Engineer: The target is a MarR family transcriptional regulator from Eubacteriales. Its site spans strands, loops and a neighboring helix, and our 78-residue minibinder meets it with two helices.

Target: MDDFIKWVSVASRHTVMHMDRVMAPYGLNASQYMYIVRVCEQPGLTQDRFLRMFYIHPSNVTRALLALEKQGFLERRPNPKDRRTFCVYPTGKALEVYPIITRLRREWQDVLLADLPPDTRAELQEALRAAALRAVAANQEEEDIPYGDN

Starting binder: GEEQEKLIERLRAGFKRFQKGNLKKQMKVFKKVEAVGESGDDDAEEQLAALAEEFDALVAAYSAATKQYIADIQEALQ

Co-folded model of the target and the binder:
């Protein structure tokens, strides 16, 4: 396992390269498409909750959210339960690209995992998730920002 | 094909109609919350709680309709 960190880094870097390329025709890049996916799957989430779902600093998510709103992929509407916040909704533009994003993600996963039987894929996904969450927890003690997909 | 495209357009139009109606109701809830806040009514807390429940139901309906619309579009595209 001496090269574990190396291979995580290589897989991540080349996933970003691939997703940047295949998303470009839709006006999106690798850093944006997951926000489209989330807002389509959970429309009407408060902005506060939305900001905590991506395992990165909320200021980065805020910047991406504003850019996507300006590009016409999502809208913010007033939250009557807390006027300091907004609820986030997908536009028709987001809903049209959502199935494309889902397909492109699945195709890339199939490329990466092509030679693995289903049980091995499931085990690898769980092990990687556990390692990622340990990394988040180790770093979170310095930021005190709760993350999660609840 | 032409029949697939007509089905997709029908699904889009129906969903847009739902969105407009749902979001209009959400805006009405927002305006009612403002009115309660300005009213000074003795039962304002109870009124706000009922409006919050109404809002949550509208968001849940929106979410369910979006999920169904995505599924219908995916099926139509096959």
């Amino acid at each position: 396992m001496d090269d574990f960190i190396k291979w995580v880094s290589v897989a991540s870097r080349h996933t970003v390269m691939h997703m940047d390329r295949v998303m470009a025709p839709y006006g999106l890049n690798a850093s944006q498409y997951m926000y489209i996916v989330r807002v389509c799957e959970q429309p009407g989430l408060t902005q506060d909750r939305f900001l905590r779902m991506f395992y990165i600093h909320p200021s980065n998510v805020t910047r991406a959210l504003l850019a996507l709103e300006k590009q016409g992929f999502l809208e913010r509407r007033p939250n009557p339960k807390d006027r300091r916040t907004f609820c986030v909704y997908p536009t028709g533009k987001a809903l049209e690209v959502y199935p494309i994003i889902t397909r492109l993600r699945r195709e890339w996963q199939d490329v990466l995992l092509a030679d693995l039987p289903p049980d091995t894929r499931a085990e690898l996904q769980e092990a990687l998730r556990a390692a990622a969450l340990r990394a988040v927890a180790a770093n979170q003690e310095e930021e005190d920002i709760p993350y999660g997909d609840n | 094909g032409e029949e697939q495209e007509k089905l997709i357009e029908r699904l889009r139009a129906g969903f847009k109609r739902f969105q407009k109606g749902n979001l209009k109701k959400q805006m009405k809830v927002f305006k009612k919350v403002e009115a309660v806040g300005e009213s000074g009514d003795d039962d304002a807390e109870e009124q706000l709680a009922a409006l919050a429940e109404e809002f949550d139901a509208l968001v849940a309906a929106y979410s369910a309709a979006t999920k169904q619309y995505i599924a219908d579009i995916q099926e139509a595209l096959q």

Analyst: The structures and the effects on binding are computed estimates, untested by experiment. Each mutant is compared with the parent, the best design so far.

Engineer: Binder G37, in helix 1, has no steady target contact. What does G37E do?

Analyst: It is expected to help. The glutamate forms a salt bridge with target loop residue R83, which probably explains the gain. This mutant becomes the parent.

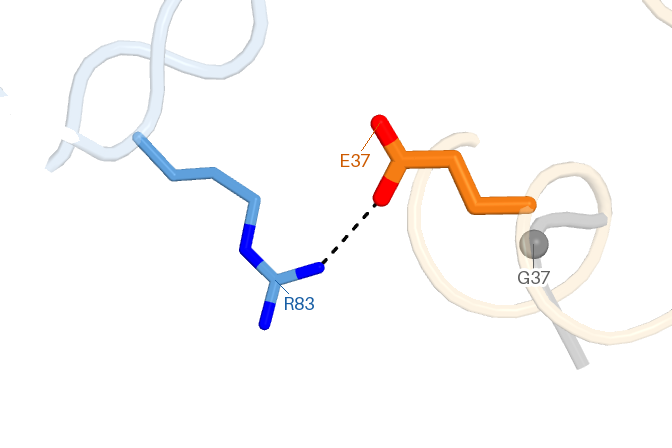
G37E beside target R83, with the old residue gray, the new one orange and the target blue. Here and below, any dashes link polar atoms that lie close in one sampled model; the description keeps to bonds found in a majority of the models.

Engineer: Next come R12K, E37N and I70T. Binder R12 and E37, in helix 1, pair with target E96 and R83 respectively, while I70, in helix 2, rests against target L95 and Y98.

Analyst: By the model, this mutant is far less likely to bind. No reliable pose emerges. Weaker charge pairing or lost hydrophobic packing could be responsible.

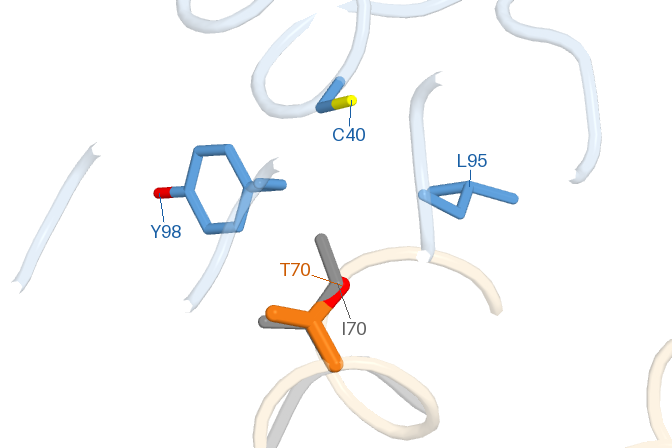
I70T overlaid on the parent's pose, near target C40, L95 and Y98.

Engineer: And F55L? That helix 2 phenylalanine lies against target P80, K81 and C87.

Analyst: It is expected to hurt badly, leaving the binder without a convincing placement. Leucine is hydrophobic too, but may not replace the ring's broad surface.

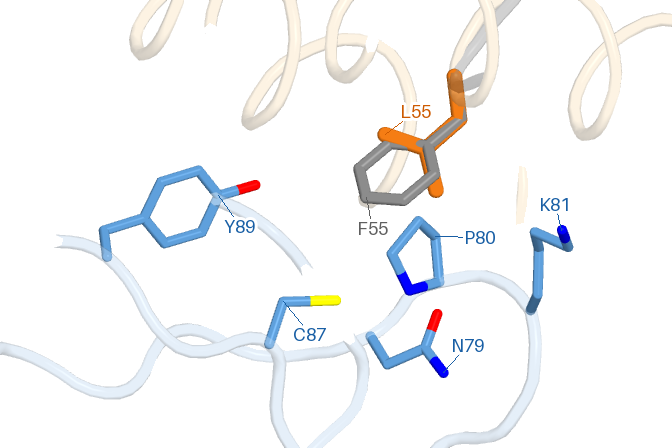
F55L overlaid on the parent's pose, near target P80, K81 and C87.

Engineer: What about F55V, at the same contact?

Analyst: The model also makes this mutant much less likely to bind, with no dependable pose. Valine is shorter still and probably cannot span the patch.

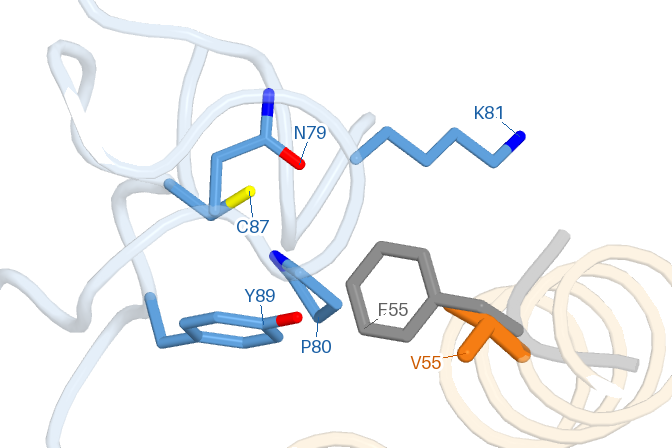
F55V with target P80, K81 and C87.

Engineer: Consider Q19F, E34Q and V59S. In helix 1, Q19 grazes target P90 and L95, and E34 pairs with target R83. In helix 2, V59 contacts target G44.

Analyst: Together they are expected to hurt greatly. The binder's position becomes uncertain. Neutralizing E34 is a plausible cause, but so are added bulk at 19 and reduced packing at 59.

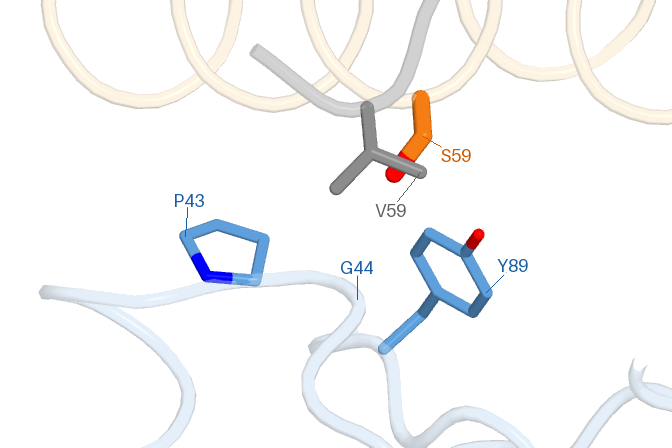
V59S with target P43, G44 and Y89.

Engineer: How about V33I, E34K and I70M? V33, in helix 1, touches target P80, E34 pairs with target R83, and I70 meets target L95 and Y98.

Analyst: That mutant is less likely to bind, by the model. I33 and M70 keep those contacts, and M70 adds target C40, but K34 only brushes R83 and binder S63 loses target P43. Replacing a salt bridge with like charges is a plausible cost, though no change is isolated.

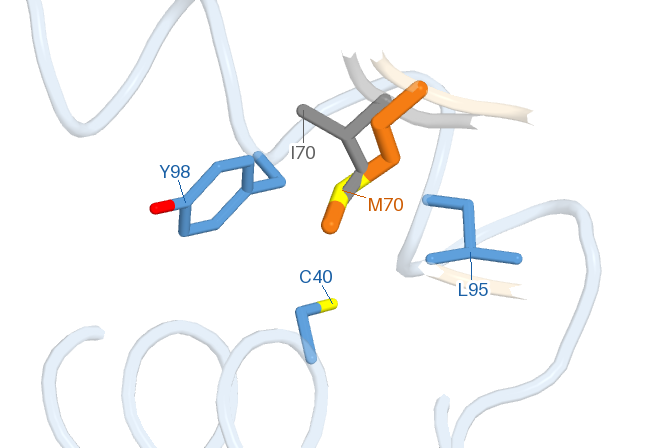
I70M with target C40, L95 and Y98.

Engineer: Now R12K, F55Y and Y62L. R12 pairs with target E96, F55 covers the patch around target P80, and Y62, in helix 2, contacts target P43 and Y89.

Analyst: The combination is expected to hurt severely, and gives no trustworthy pose. An added hydroxyl at 55 or a lost ring at 62 might disrupt packing, but their effects cannot be separated.

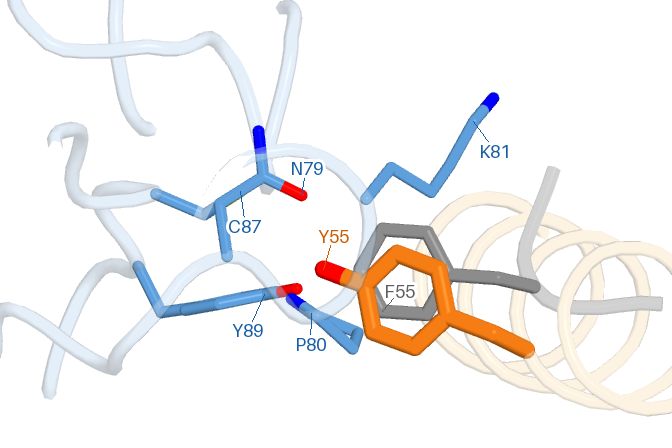
F55Y with target P80, K81 and C87.

Engineer: Q26, in helix 1, hydrogen bonds to target strand residue Y89. What happens with Q26V?

Analyst: Binding becomes far less likely in the model, which cannot place the binder reliably. Valine's branching near the backbone may suit this helical position poorly.

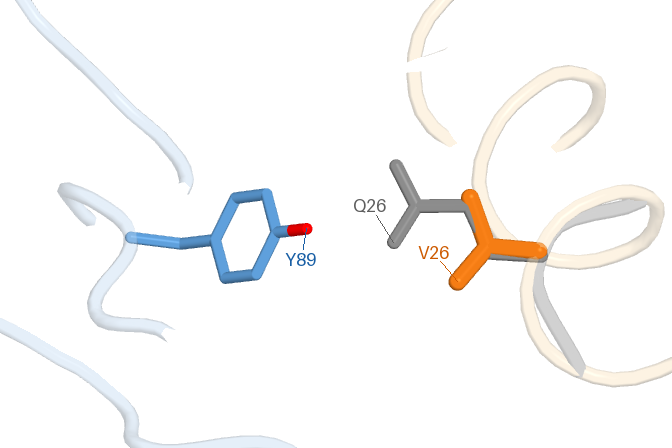
Q26V overlaid on the parent's pose, beside target Y89.

Engineer: Take R12E, Q19F and E34R. R12 and E34 form salt bridges with target E96 and R83, while Q19 skims target P90 and L95.

Analyst: These are expected to hurt a great deal. No clear pose remains. Both reversals would bring like charges together, suggesting repulsion, although Q19F may contribute.

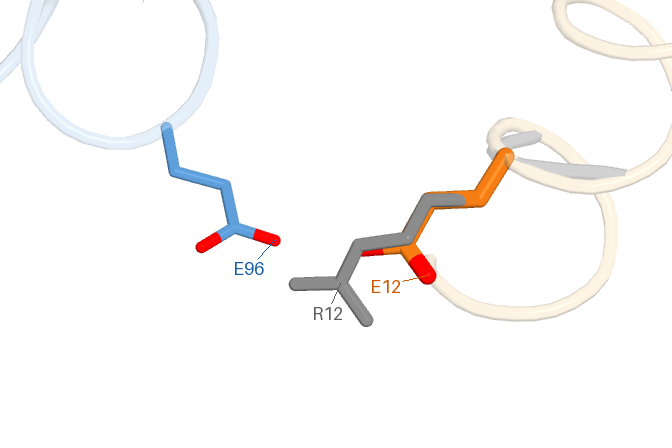
R12E overlaid on the parent's pose, beside target E96.

Engineer: What of F15L, A52L and D56L? F15, in helix 1, leans on target L95. In helix 2, A52 touches target K81 and D56 forms a salt bridge with it.

Analyst: By the model, the mutant is less likely to bind. L52 still touches K81, but L15 hardly reaches L95 and L56 has no steady partner. Binder R12 loses its bridge and I70 leaves L95. These losses seem to outweigh new contacts with target C40, P90 and P99.

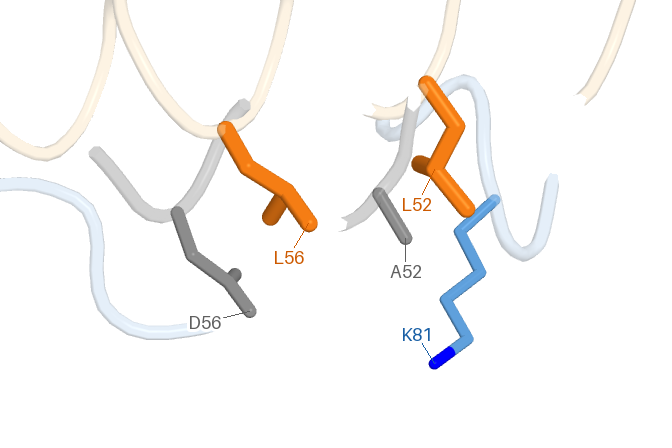
A52L and D56L beside target K81.

Engineer: F30, in helix 1, lies along target P78, N79, P80 and R83. How does F30L fare?

Analyst: It is expected to make little difference, so the parent stays. Leucine keeps those contacts except N79, and binder I70 gains target C40. A smaller hydrophobic side chain apparently suffices.

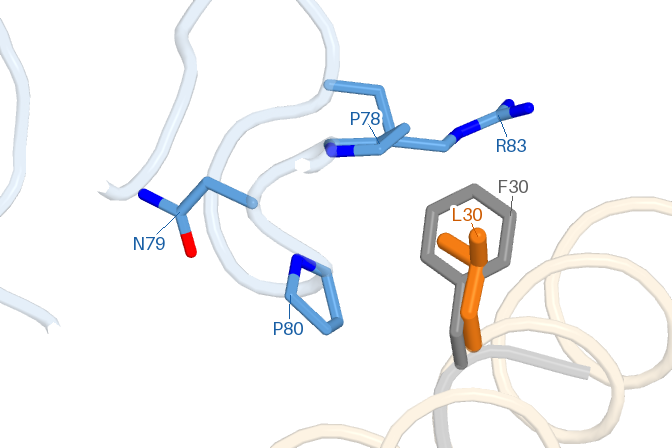
F30L with target P78, N79, P80 and R83.

Engineer: And D56N, at the salt bridge to target K81?

Analyst: The model finds it much less likely to bind, with no settled pose. Asparagine has a similar shape without the charge, so the bridge probably matters. The contacts don't explain why the mutant containing D56L suffers less.

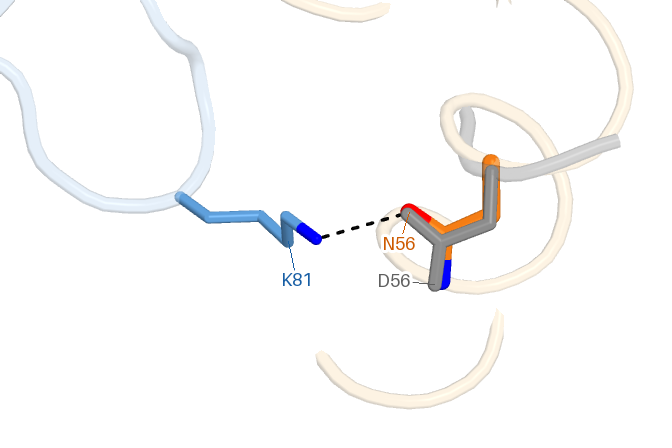
D56N beside target K81.

Engineer: What about Q26A, at the hydrogen bond to target Y89?

Analyst: It is expected to help greatly, and joins G37E in the parent. A26 only grazes target R77, but binder N22 now hydrogen bonds to R77, Y62 packs against it, and F15 reaches target G92. Binder L23, A52 and V59 lose packing on target Y89, K81 and G44 respectively. The old bond seems dispensable: small, helix-friendly alanine may allow a fit that valine obstructs.

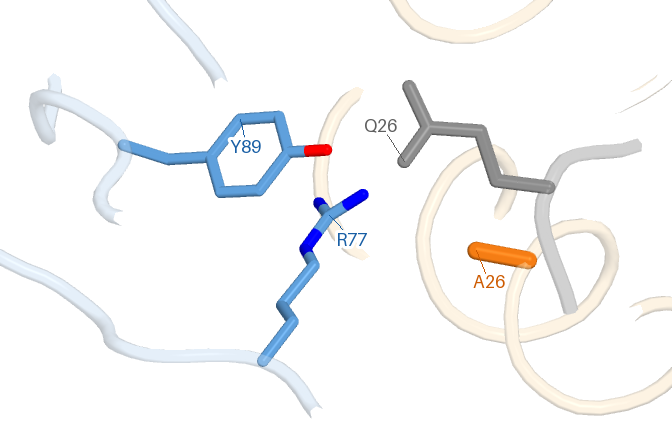
Q26A with target R77 and Y89.

Engineer: Next are E34G, T66I and Q74A. E34 packs and pairs with target R83. In helix 2, T66 contacts target L95 and Q74 contacts target P99.

Analyst: This mutant is far less likely to bind, by the model, and lacks a reliable pose. Glycine removes a charge, isoleucine could crowd the interface, and alanine may not reach P99. Any could contribute.

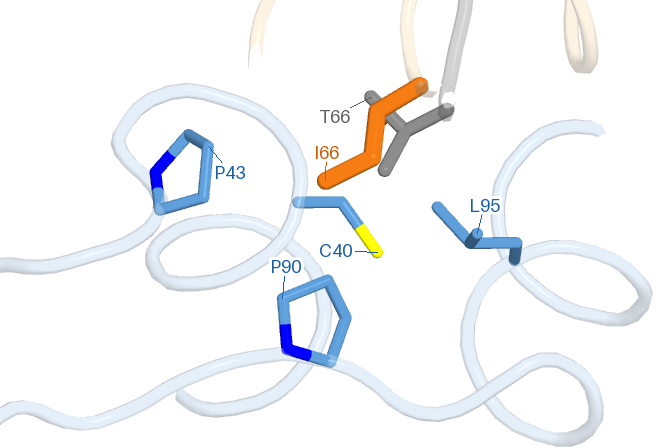
T66I with target C40, P43, P90 and L95.

Engineer: A52 now only brushes target K81. What does A52Y do?

Analyst: It is expected to hurt badly. The tyrosine does pack against K81, so the contacts leave the drop unexplained.

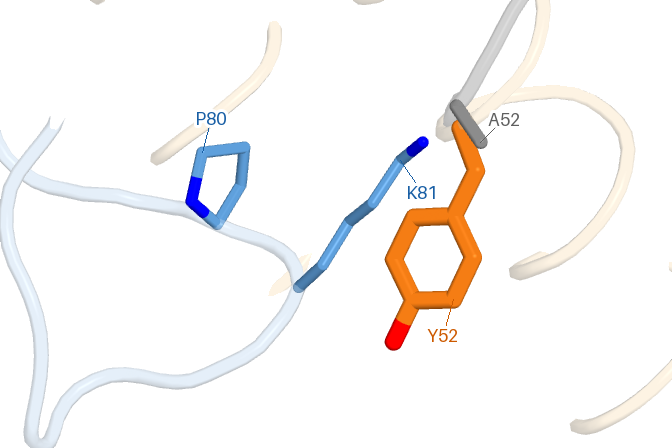
A52Y with target P80 and K81.

Engineer: And Y62K? Y62 sits among target P43, R77, Y89 and P90, hydrogen bonding to the P90 backbone.

Analyst: The model makes binding far less likely and offers no credible pose. Lysine probably forfeits the ring's packing while bringing positive charge near R77.

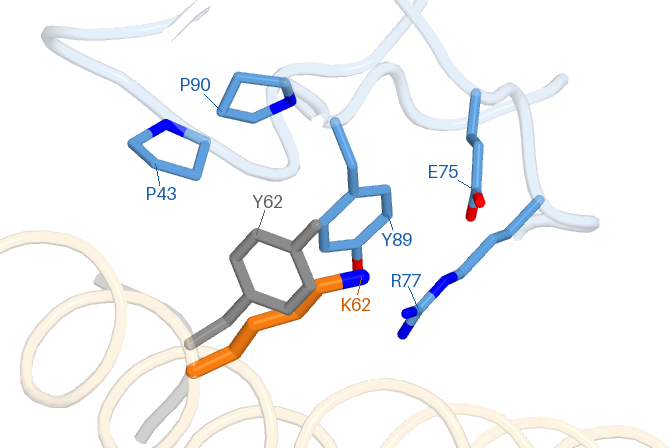
Y62K overlaid on the parent's pose, near target P43, R77, Y89 and P90.

Engineer: Suppose A52Y comes with T66A and I73M. A52 skims target K81, T66 meets target L95, and I73, also in helix 2, touches target E96.

Analyst: That mutant is more likely to bind, by the model, and all three changes enter the parent. Y52 packs against K81, A66 against L95 and M73 against E96. Since A52Y alone is unfavorable, one or both companions presumably compensate, though the contacts don't show how.

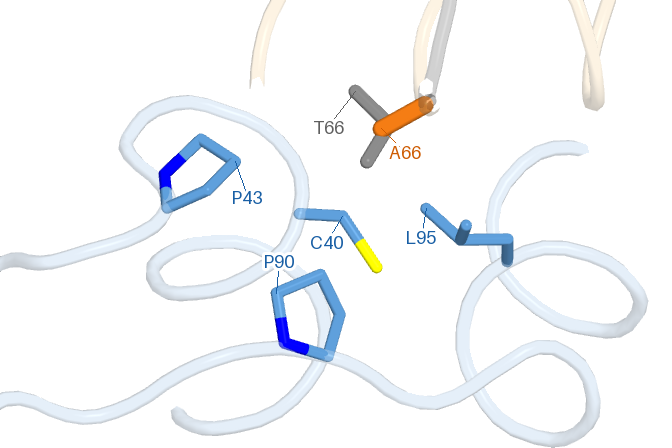
T66A with target C40, P43, P90 and L95.

Engineer: What about F30Y, E37G and A66T? F30 covers target P78 through P80 and R83, E37 pairs with R83, and A66 touches target L95.

Analyst: They are expected to hurt greatly. Y30 and G37 both lose R83, and T66 shifts to target P43. Binder S63 loses P43, and Q19 its backbone hydrogen bond with target R77. A looser hold on R83 may be part of the cause.

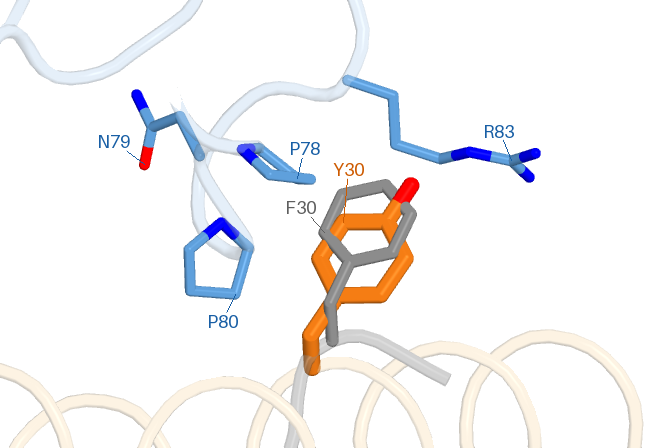
F30Y with target P78, N79, P80 and R83.

Engineer: Which design is best overall?

Analyst: The one carrying Q26A, G37E, A52Y, T66A and I73M. By the model, it is far more likely to bind than the start, with a confidently predicted interface.

Final binder: GEEQEKLIERLRAGFKRFQKGNLKKAMKVFKKVEAVEESGDDDAEEQLAALYEEFDALVAAYSAAAKQYIADMQEALQ

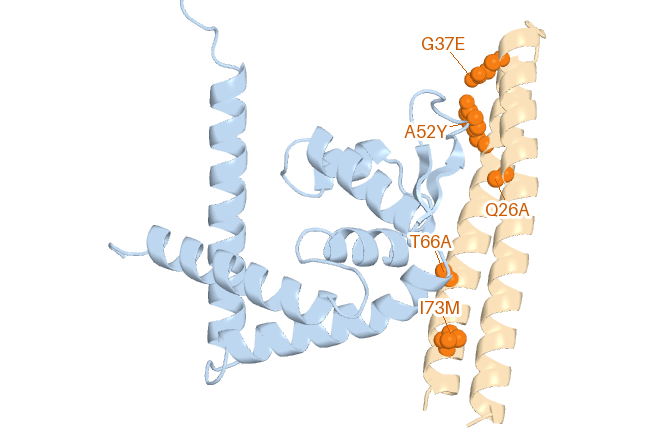
The final complex, target pale blue and binder pale orange, with side chains that differ from the start as orange spheres.

Engineer: What does this target want from a binder?

Analyst: The predictions favor complementary charges: binder glutamates at 34 and 37 for target R83, aspartate at 56 for target K81, and probably arginine at 12 for target E96. They favor phenylalanine at 55 against target P80, tyrosine at 62 against the strands, and small alanine at 26. Hydrophobic residues at 15 and 70 cover target L95, while 30 accepts phenylalanine or leucine. Tyrosine at 52 is favored only alongside A66 and M73. The predictions argue against neutralizing or reversing the paired charges, shrinking 55, and placing valine at 26 or lysine at 62.